# Fitting a minibinder to the edge of a β-sheet

An exposed β-strand offers backbone hydrogen bonds, but water satisfies them too. To replace that water, a binder must align with the strand while accommodating the charged and nonpolar side chains around it. Here the target is the bacterial endoribonuclease YbeY, and the binder is a 63-residue miniprotein.

Target sequence: MRAGGSSGAARPARSGRSRKPRLALHLQVVSRAAPAPAFVQVRRWARTALKGPAEITVRLVGAAEARILNRRYRGRDYAANVLSFPYARRRGLLQGDIVLCAPVIAREALVQGKTVEAHLAHLTVHALLHLQGYDHLRQRDAARMEALEKKLLAKLGYPDPYDASG

Starting binder: MKTYKIEYKGQTFYIETDSDDVQPTFIAYLRSPRPPNKFVLDDDDDIDPSEMSIEYVGEDDDE

Folding the sequences together gives this model.
């Protein structure tokens, strides 16, 4: 008797041909001063911005920790809105940490007329591009990176982060 | 991958892992030499597993 097993049910192959790269995402919430994004939102942001397999930590902190990290690792004594820490790739696995300063980001969002969520999404995508090797030191490279950021944020349903009128 | 929520030392962590051994996986993650992890662990404190609250959150992966 030949097993024509229906137990080999078709794999769910809806949407695109390309398989999503593996993502191990970690989220650390230290600051309680502002609402943290939901884990699934951060995962959506990271999934959209990453091209290959990755292990990423996103840490949401207050100003004191952001300032200490910026001073210790960048030599600058202020709370940066975002810091990224790339680690060596292993067999194509991107590894890195992103530190987001909640109070600075909230203040920037208010001044720029953005929601905190949209600003968090932008800074997370921005940091992920940096971890992947994008650079904005030269003006041509900055324009290319900004165009990519706009495209990725639009896929996520967020407005253009570089619209100066807000 | 499965997602777990961990409360430890007044901080909230979400981790994704395929491991069945969630607590040892989290401990190994905390001990990794990453600059932000130094704010989770005091230099002189050991990791105390009895202070961890671990909750399965779900599996959020369509891969």
């Amino acid at each position: 008797m030949r097993a024509g097993g229906s137990s080999g049910a078709a794999r769910p192959a809806r949407s695109g041909r390309s398989r999503k790269p593996r993502l191990a995402l970690h989220l650390q919430v230290v600051s309680r001063a502002a609402p943290a994004p939901a884990f699934v939102q951060v995962r959506r942001w990271a999934r959209t911005a990453l091209k290959g397999p990755a292990e990423i930590t996103v840490r949401l902190v207050g100003a004191a920790e952001a300032r200490i990290l910026n001073r210790r690792y960048r030599g600058r004594d202020y709370a940066a809105n975002v810091l990224s820490f790339p680690y060596a790739r292993r067999r194509g696995l991107l590894q890195g940490d992103i530190v987001l300063c909640a109070p600075v980001i909230a203040r920037e969002a208010l001044v720029q007329g953005k929601t905190v969520e949209a600003h968090l999404a932008h800074l997370t995508v921005h940091a992920l591009l940096h971890l992947q090797g994008y650079d904005h030191l030269r003006q041509r490279d900055a324009a290319r990176m900004e165009a990519l950021e706009k495209k990725l944020l639009a896929k996520l349903g967020y407005p253009d982060p570089y619209d100066a009128s807000g | 991958m499965k997602t777990y929520k961990i409360e430890y030392k007044g901080q909230t962590f979400y981790i994704e892992t395929d491991s069945d051994d969630v607590q040892p996986t989290f401990i190994a993650y905390l001990r990794s030499p990453r600059p932000p992890n130094k704010f989770v662990l005091d230099d002189d404190d050991d990791i105390d597993p009895s202070e961890m609250s671990i909750e399965y959150v779900g599996e959020d992966d369509d891969e």

All structures and binding outcomes here are computed predictions, not measurements.

The binder's second strand pairs with target Leu25, Leu27 and Val29, while its helices cover the neighboring surface. Each step makes substitutions in the baseline, the best binder so far.

## Step 1

Problem: Would a variant with glutamine in place of Asp18 and lysine in place of Phe39 bind the target better or worse than the baseline?

Solution: Worse, as predicted by the model. Position 18 loses its salt bridge to target Arg22. Binder Phe39 rests against target Glu65, Ile68 and Leu69, whereas lysine keeps only Glu65. Either loss could matter.

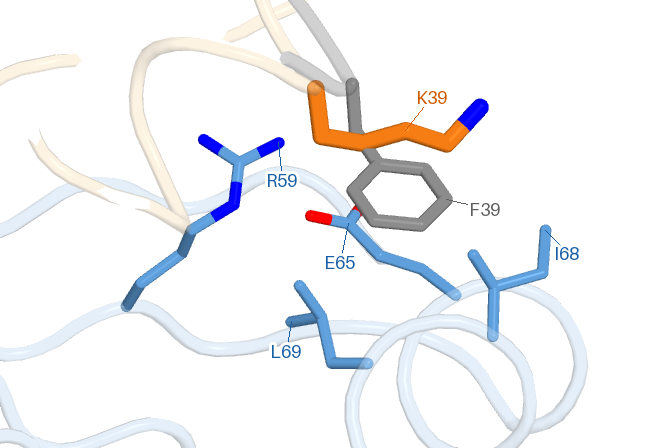
Lysine (orange) in place of binder Phe39 (gray), with target Glu65, Ile68 and Leu69 (blue). These views use one predicted model apiece and draw its polar contacts as dashes; the text counts only contacts that most of the models share.

## Step 2

Problem: Is asparagine in place of Tyr29, with tyrosine in place of Phe39, an improvement or a regression?

Solution: Neither; predicted binding is on par, so the baseline stays. Asn29 preserves hydrogen bonds to target Gln28 and Thr57, and Tyr39 keeps the old ring's packing, which may explain the tolerance.

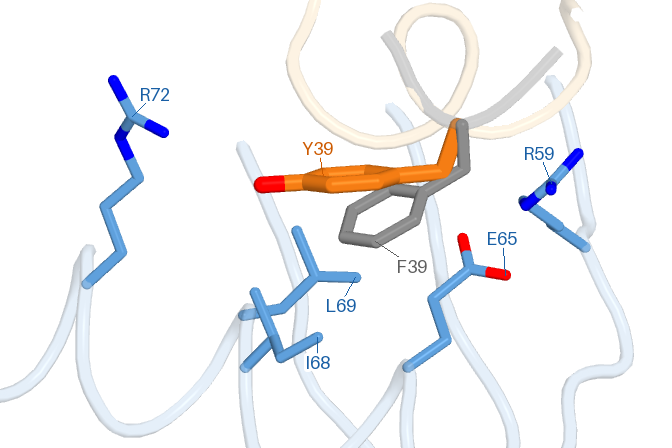
Tyrosine in place of binder Phe39, with target Arg59, Glu65, Ile68 and Leu69.

## Step 3

Problem: True or false: tryptophan in place of Tyr29 and glutamine in place of Arg34 would favor binding.

Solution: False; they are predicted to disfavor it. Neutral glutamine gives up arginine's salt bridges to target Glu55 and Asp97, and position 29 loses its hydrogen bond to target Gln28.

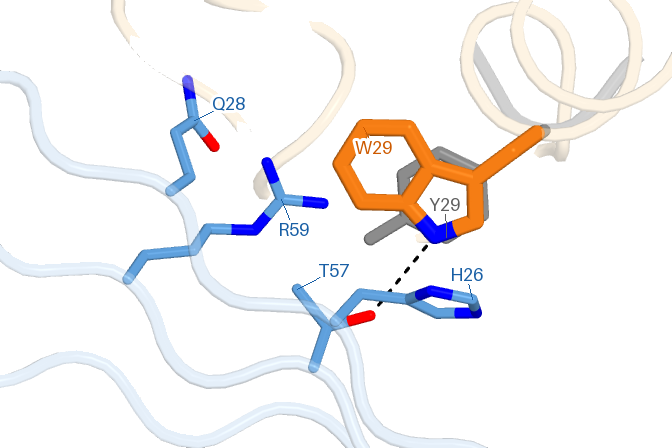
Tryptophan in place of binder Tyr29, with target His26, Gln28 and Thr57.

## Step 4

Problem: How do tyrosine in place of Phe13 and serine in place of Tyr14 change binding?

Solution: They severely erode predicted binding, and no reliable complex emerges. In the baseline, Phe13 touches target Gln28, and Tyr14 covers target Leu27 and Phe39. Serine may be too small for that nonpolar patch, though its effect is not isolated.

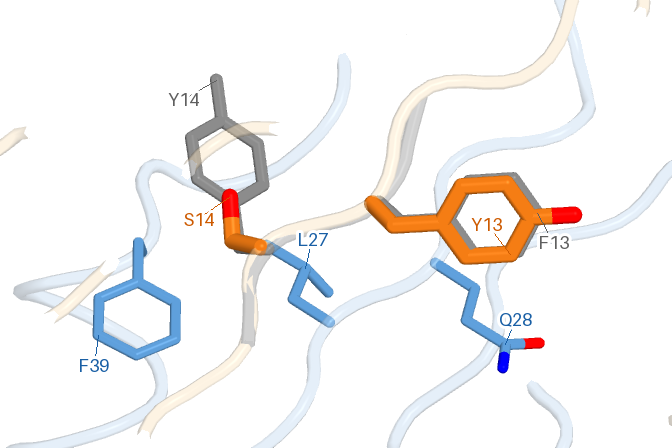
Tyrosine and serine in place of binder Phe13 and Tyr14, with target Leu27, Gln28 and Phe39.

## Step 5

Problem: With leucine in place of Glu16 and glutamate in place of Val40, how does binding compare with the baseline?

Solution: It is predicted to be far weaker, with the binder's placement uncertain. Leucine cannot reproduce Glu16's salt bridge to target Arg43, a plausible cost. Binder Val40 only grazes target Arg59, but a charge there could also matter.

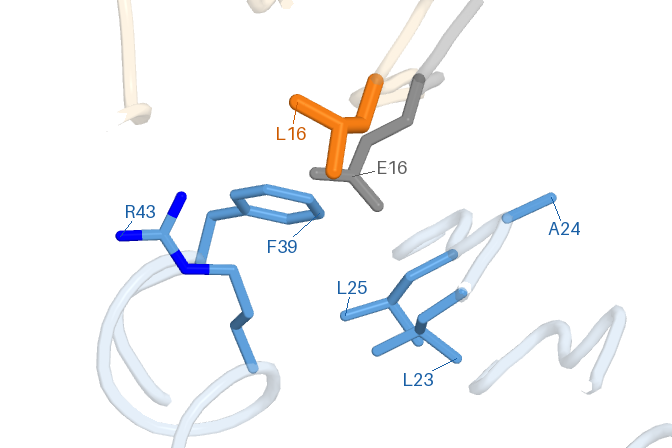
Leucine in place of binder Glu16, with target Leu25, Phe39 and Arg43.

## Step 6

Problem: Suppose proline stands in place of Phe13 and asparagine in place of Asp60. Is this a poorer binder?

Solution: Yes, a far poorer one in the prediction, with no dependable arrangement. Proline lacks a backbone NH and may distort the pairing strand. Binder Asp60 only brushes target Arg43, making it the less obvious suspect.

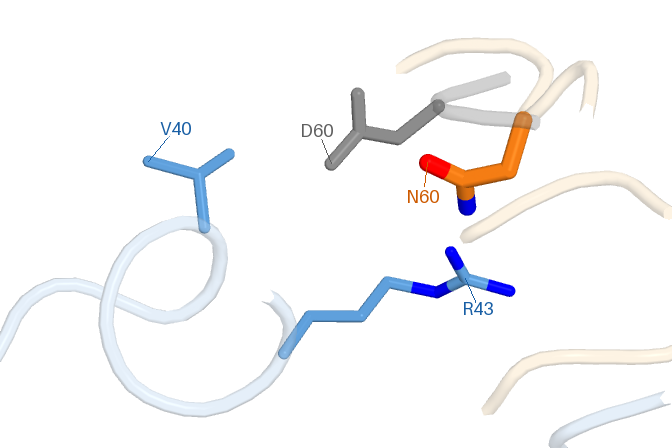
Asparagine in place of binder Asp60, with target Val40 and Arg43.

## Step 7

Problem: Would a variant with valine in place of Met1 and tyrosine in place of Phe13 bind better or worse?

Solution: Worse, by prediction. Met1 lies against target Arg22 and Ala24 in the baseline, but the variant's contacts are too uncertain to interpret. Binder Tyr13 also appears in step 4, which raises suspicion without proving it responsible.

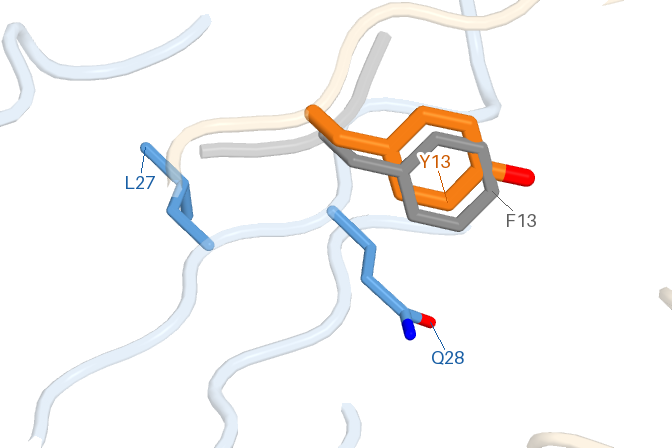
Tyrosine in place of binder Phe13, with target Leu27 and Gln28.

## Step 8

Problem: Is glutamate in place of Pro24, with threonine in place of Leu41, an improvement or a regression?

Solution: A predicted improvement, and the new baseline. Neither position steadily touches the target before or after, so direct contacts do not explain it. Removing proline might steady the binder's first helix.

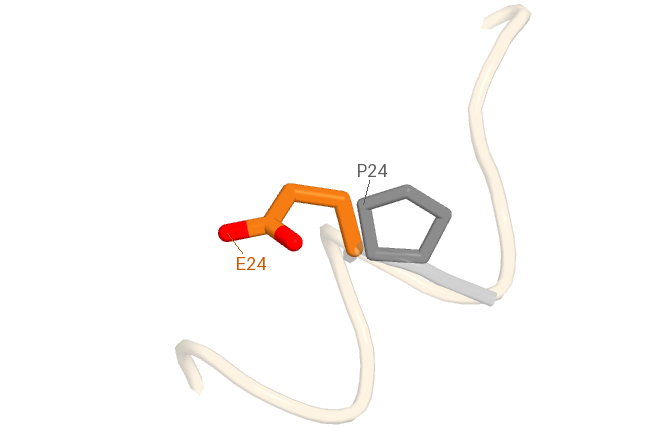
Glutamate in place of binder Pro24, with no target residue close enough to show.

## Step 9

Problem: True or false: phenylalanine in place of both Tyr14 and Arg34 would favor binding.

Solution: False; predicted binding falls sharply. Phe14 keeps tyrosine's contacts, while Phe34 still meets target Tyr87 but forfeits the salt bridges to target Glu55 and Asp97. Together with step 3, this suggests that the acidic patch needs a positive partner.

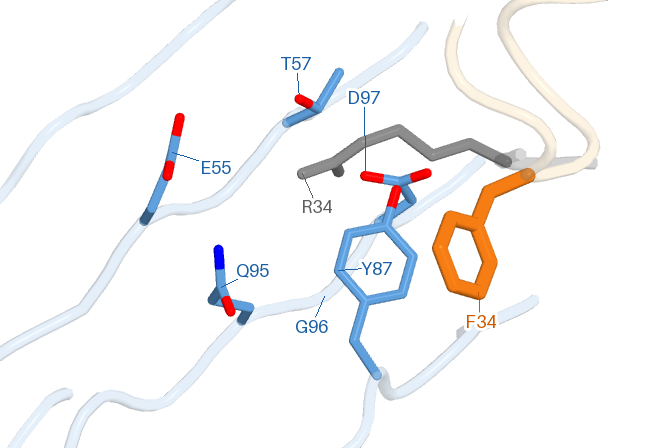
Phenylalanine in place of binder Arg34, with target Glu55, Tyr87 and Asp97.

## Step 10

Problem: What do arginine in place of Lys38 and leucine in place of Asp60 do to binding?

Solution: They leave predicted binding about as is and are not kept. Position 38 remains positive beside target Arg72. Leu60 trades the baseline's salt bridge with target Arg43 for packing against target Phe39 and Val40, perhaps an even exchange.

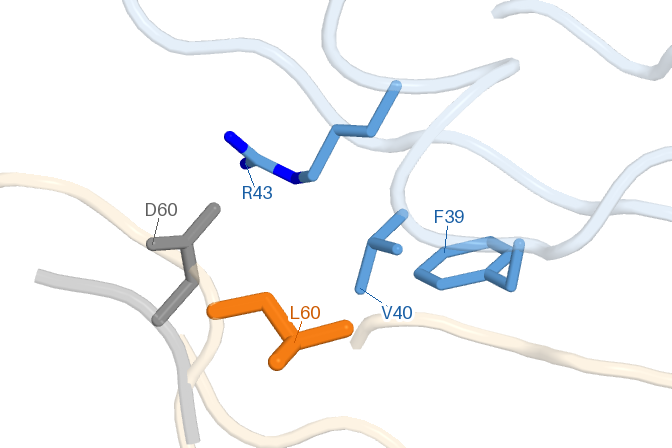
Leucine in place of binder Asp60, with target Phe39, Val40 and Arg43.

## Step 11

Problem: How does a variant with tryptophan in place of Met1 and phenylalanine in place of Glu16 bind?

Solution: Much more weakly than the baseline, as modelled. Trp1 adds contact with target Arg22. Phe16 keeps the backbone pairing with target Leu25 but loses the salt bridge to target Arg43. As in step 5, the missing acid is a likely cause.

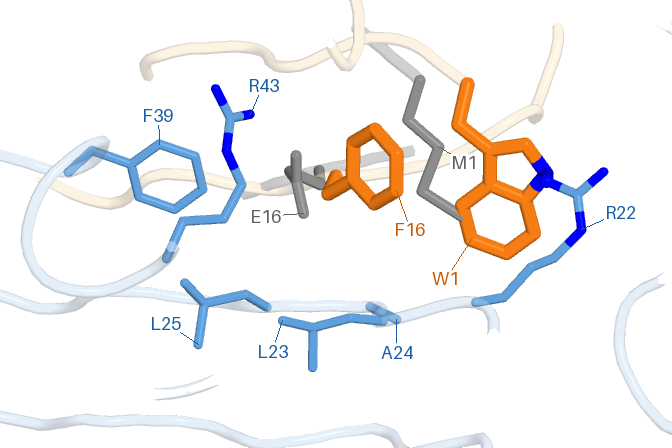
Tryptophan and phenylalanine in place of binder Met1 and Glu16, with target Arg22, Leu25 and Arg43.

## Step 12

Problem: Suppose alanine stands in place of Pro36 and leucine in place of Phe39. Does binding suffer?

Solution: No, it is predicted to be about as good, and the baseline stands. Position 36 exchanges target Phe85 and Val99 for Thr57 and Arg59, and gains a backbone hydrogen bond to target Asp97. Leu39 loses target Ile68. Gains and losses may cancel.

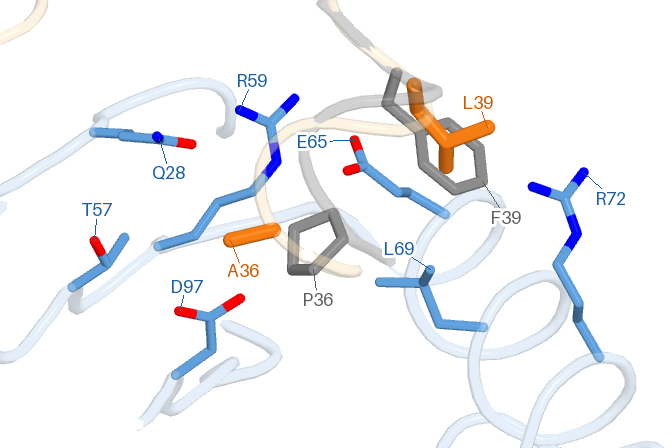
Alanine and leucine in place of binder Pro36 and Phe39, with target Thr57, Arg59, Leu69 and Asp97.

## Step 13

Problem: Would a variant with aspartate in place of Glu16 and histidine in place of Tyr29 bind the target better or worse than the baseline?

Solution: Better in the prediction, so both substitutions join the baseline. The shorter acid retains its bonds to target Leu25 and Arg43 and adds a backbone hydrogen bond to target His26. His29 leans on that histidine but drops tyrosine's hydrogen bonds. Snugger strand pairing may help, though neither substitution is tested alone.

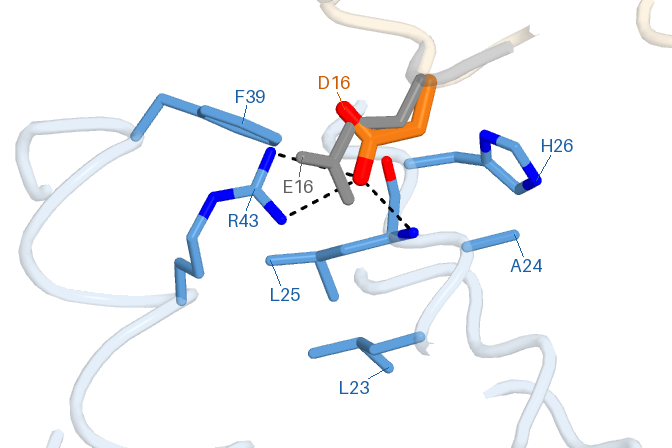
Aspartate in place of binder Glu16, with target Leu25, His26 and Arg43.

## Step 14

Problem: Is phenylalanine in place of Thr3, with tyrosine in place of Asp62, an improvement or a regression?

Solution: A predicted regression. Phe3 gains packing but loses threonine's hydrogen bond to target Arg43, and binder Met1 loses contact with target Arg22 and Ala24. Tyr62 only skims target Lys20 and Arg47, where an acid probably fits better.

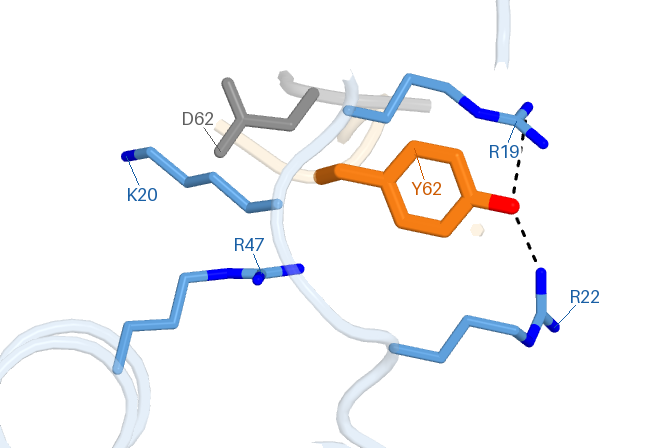
Tyrosine in place of binder Asp62, with target Lys20 and Arg47.

## Step 15

Problem: True or false: leucine in place of Pro36 and glutamate in place of Asp62 would favor binding.

Solution: False; they are expected to weaken it. Leu36 leaves target Phe85 and reaches target Thr57 and Arg59. Glu62 keeps its charge but loses contact with target Lys20. Either change could be responsible.

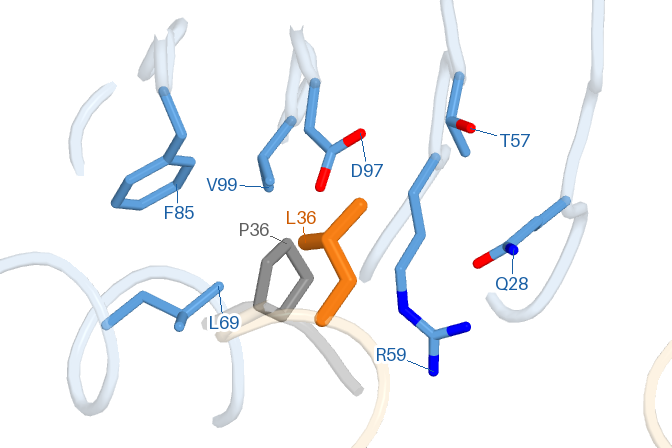
Leucine in place of binder Pro36, with target Thr57, Arg59, Phe85 and Val99.

## Step 16

Problem: How do isoleucine in place of Pro36 and threonine in place of Ser53 change binding?

Solution: They boost predicted binding, and both are kept. Ile36 trades target Phe85 and Val99 for Thr57 and Arg59 while staying against target Asp97. Alanine and leucine reach those residues too, so contacts alone do not explain the gain. Position 53 has no lasting target contact either way, though threonine may stabilize its strand.

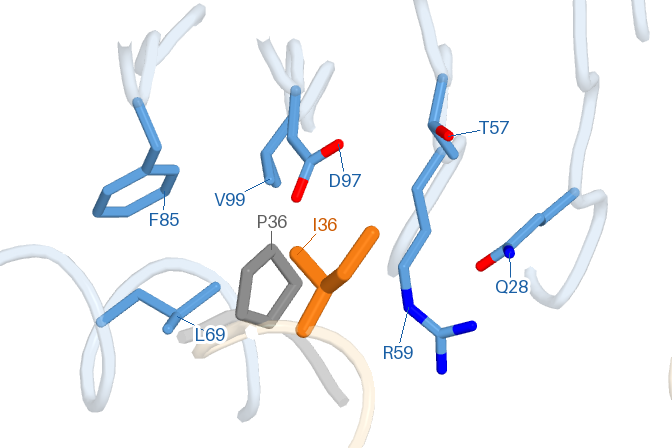
Isoleucine in place of binder Pro36, with target Thr57, Arg59 and Asp97.

## What this target wants

Step 16 gives the best design overall, predicted to bind far better than the start. It carries Asp16, Glu24, His29, Ile36, Thr41 and Thr53.

Final binder: MKTYKIEYKGQTFYIDTDSDDVQETFIAHLRSPRPINKFVTDDDDDIDPSEMTIEYVGEDDDE

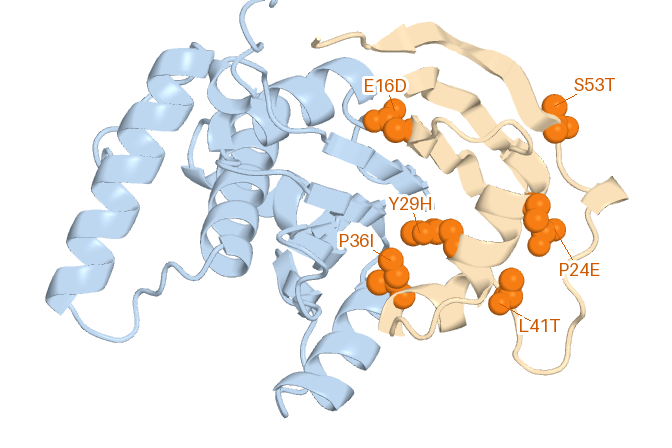
The final complex, with the target pale blue, the binder pale orange and the substituted side chains as orange spheres.

Because substitutions come in pairs, preferences at single positions are inferences. The predictions favor an intact pairing strand across binder positions 12 to 16, with Phe13 retained and an aromatic ring at 14 over target Leu27 and Phe39. They also favor matched charges: an acid at 16 for target Arg43, arginine at 34 for target Asp97, and aspartates at 18 and 62 near target Arg22, Lys20 and Arg47.

On the binder's helices, the favored design has histidine at 29, isoleucine at 36 and a hydrophobic side chain at 39 against target Ile68 and Leu69. The predictions argue against proline or tyrosine at 13, serine at 14, a bulky ring at 3, lysine at 39, and removing the charge at 16 or 34.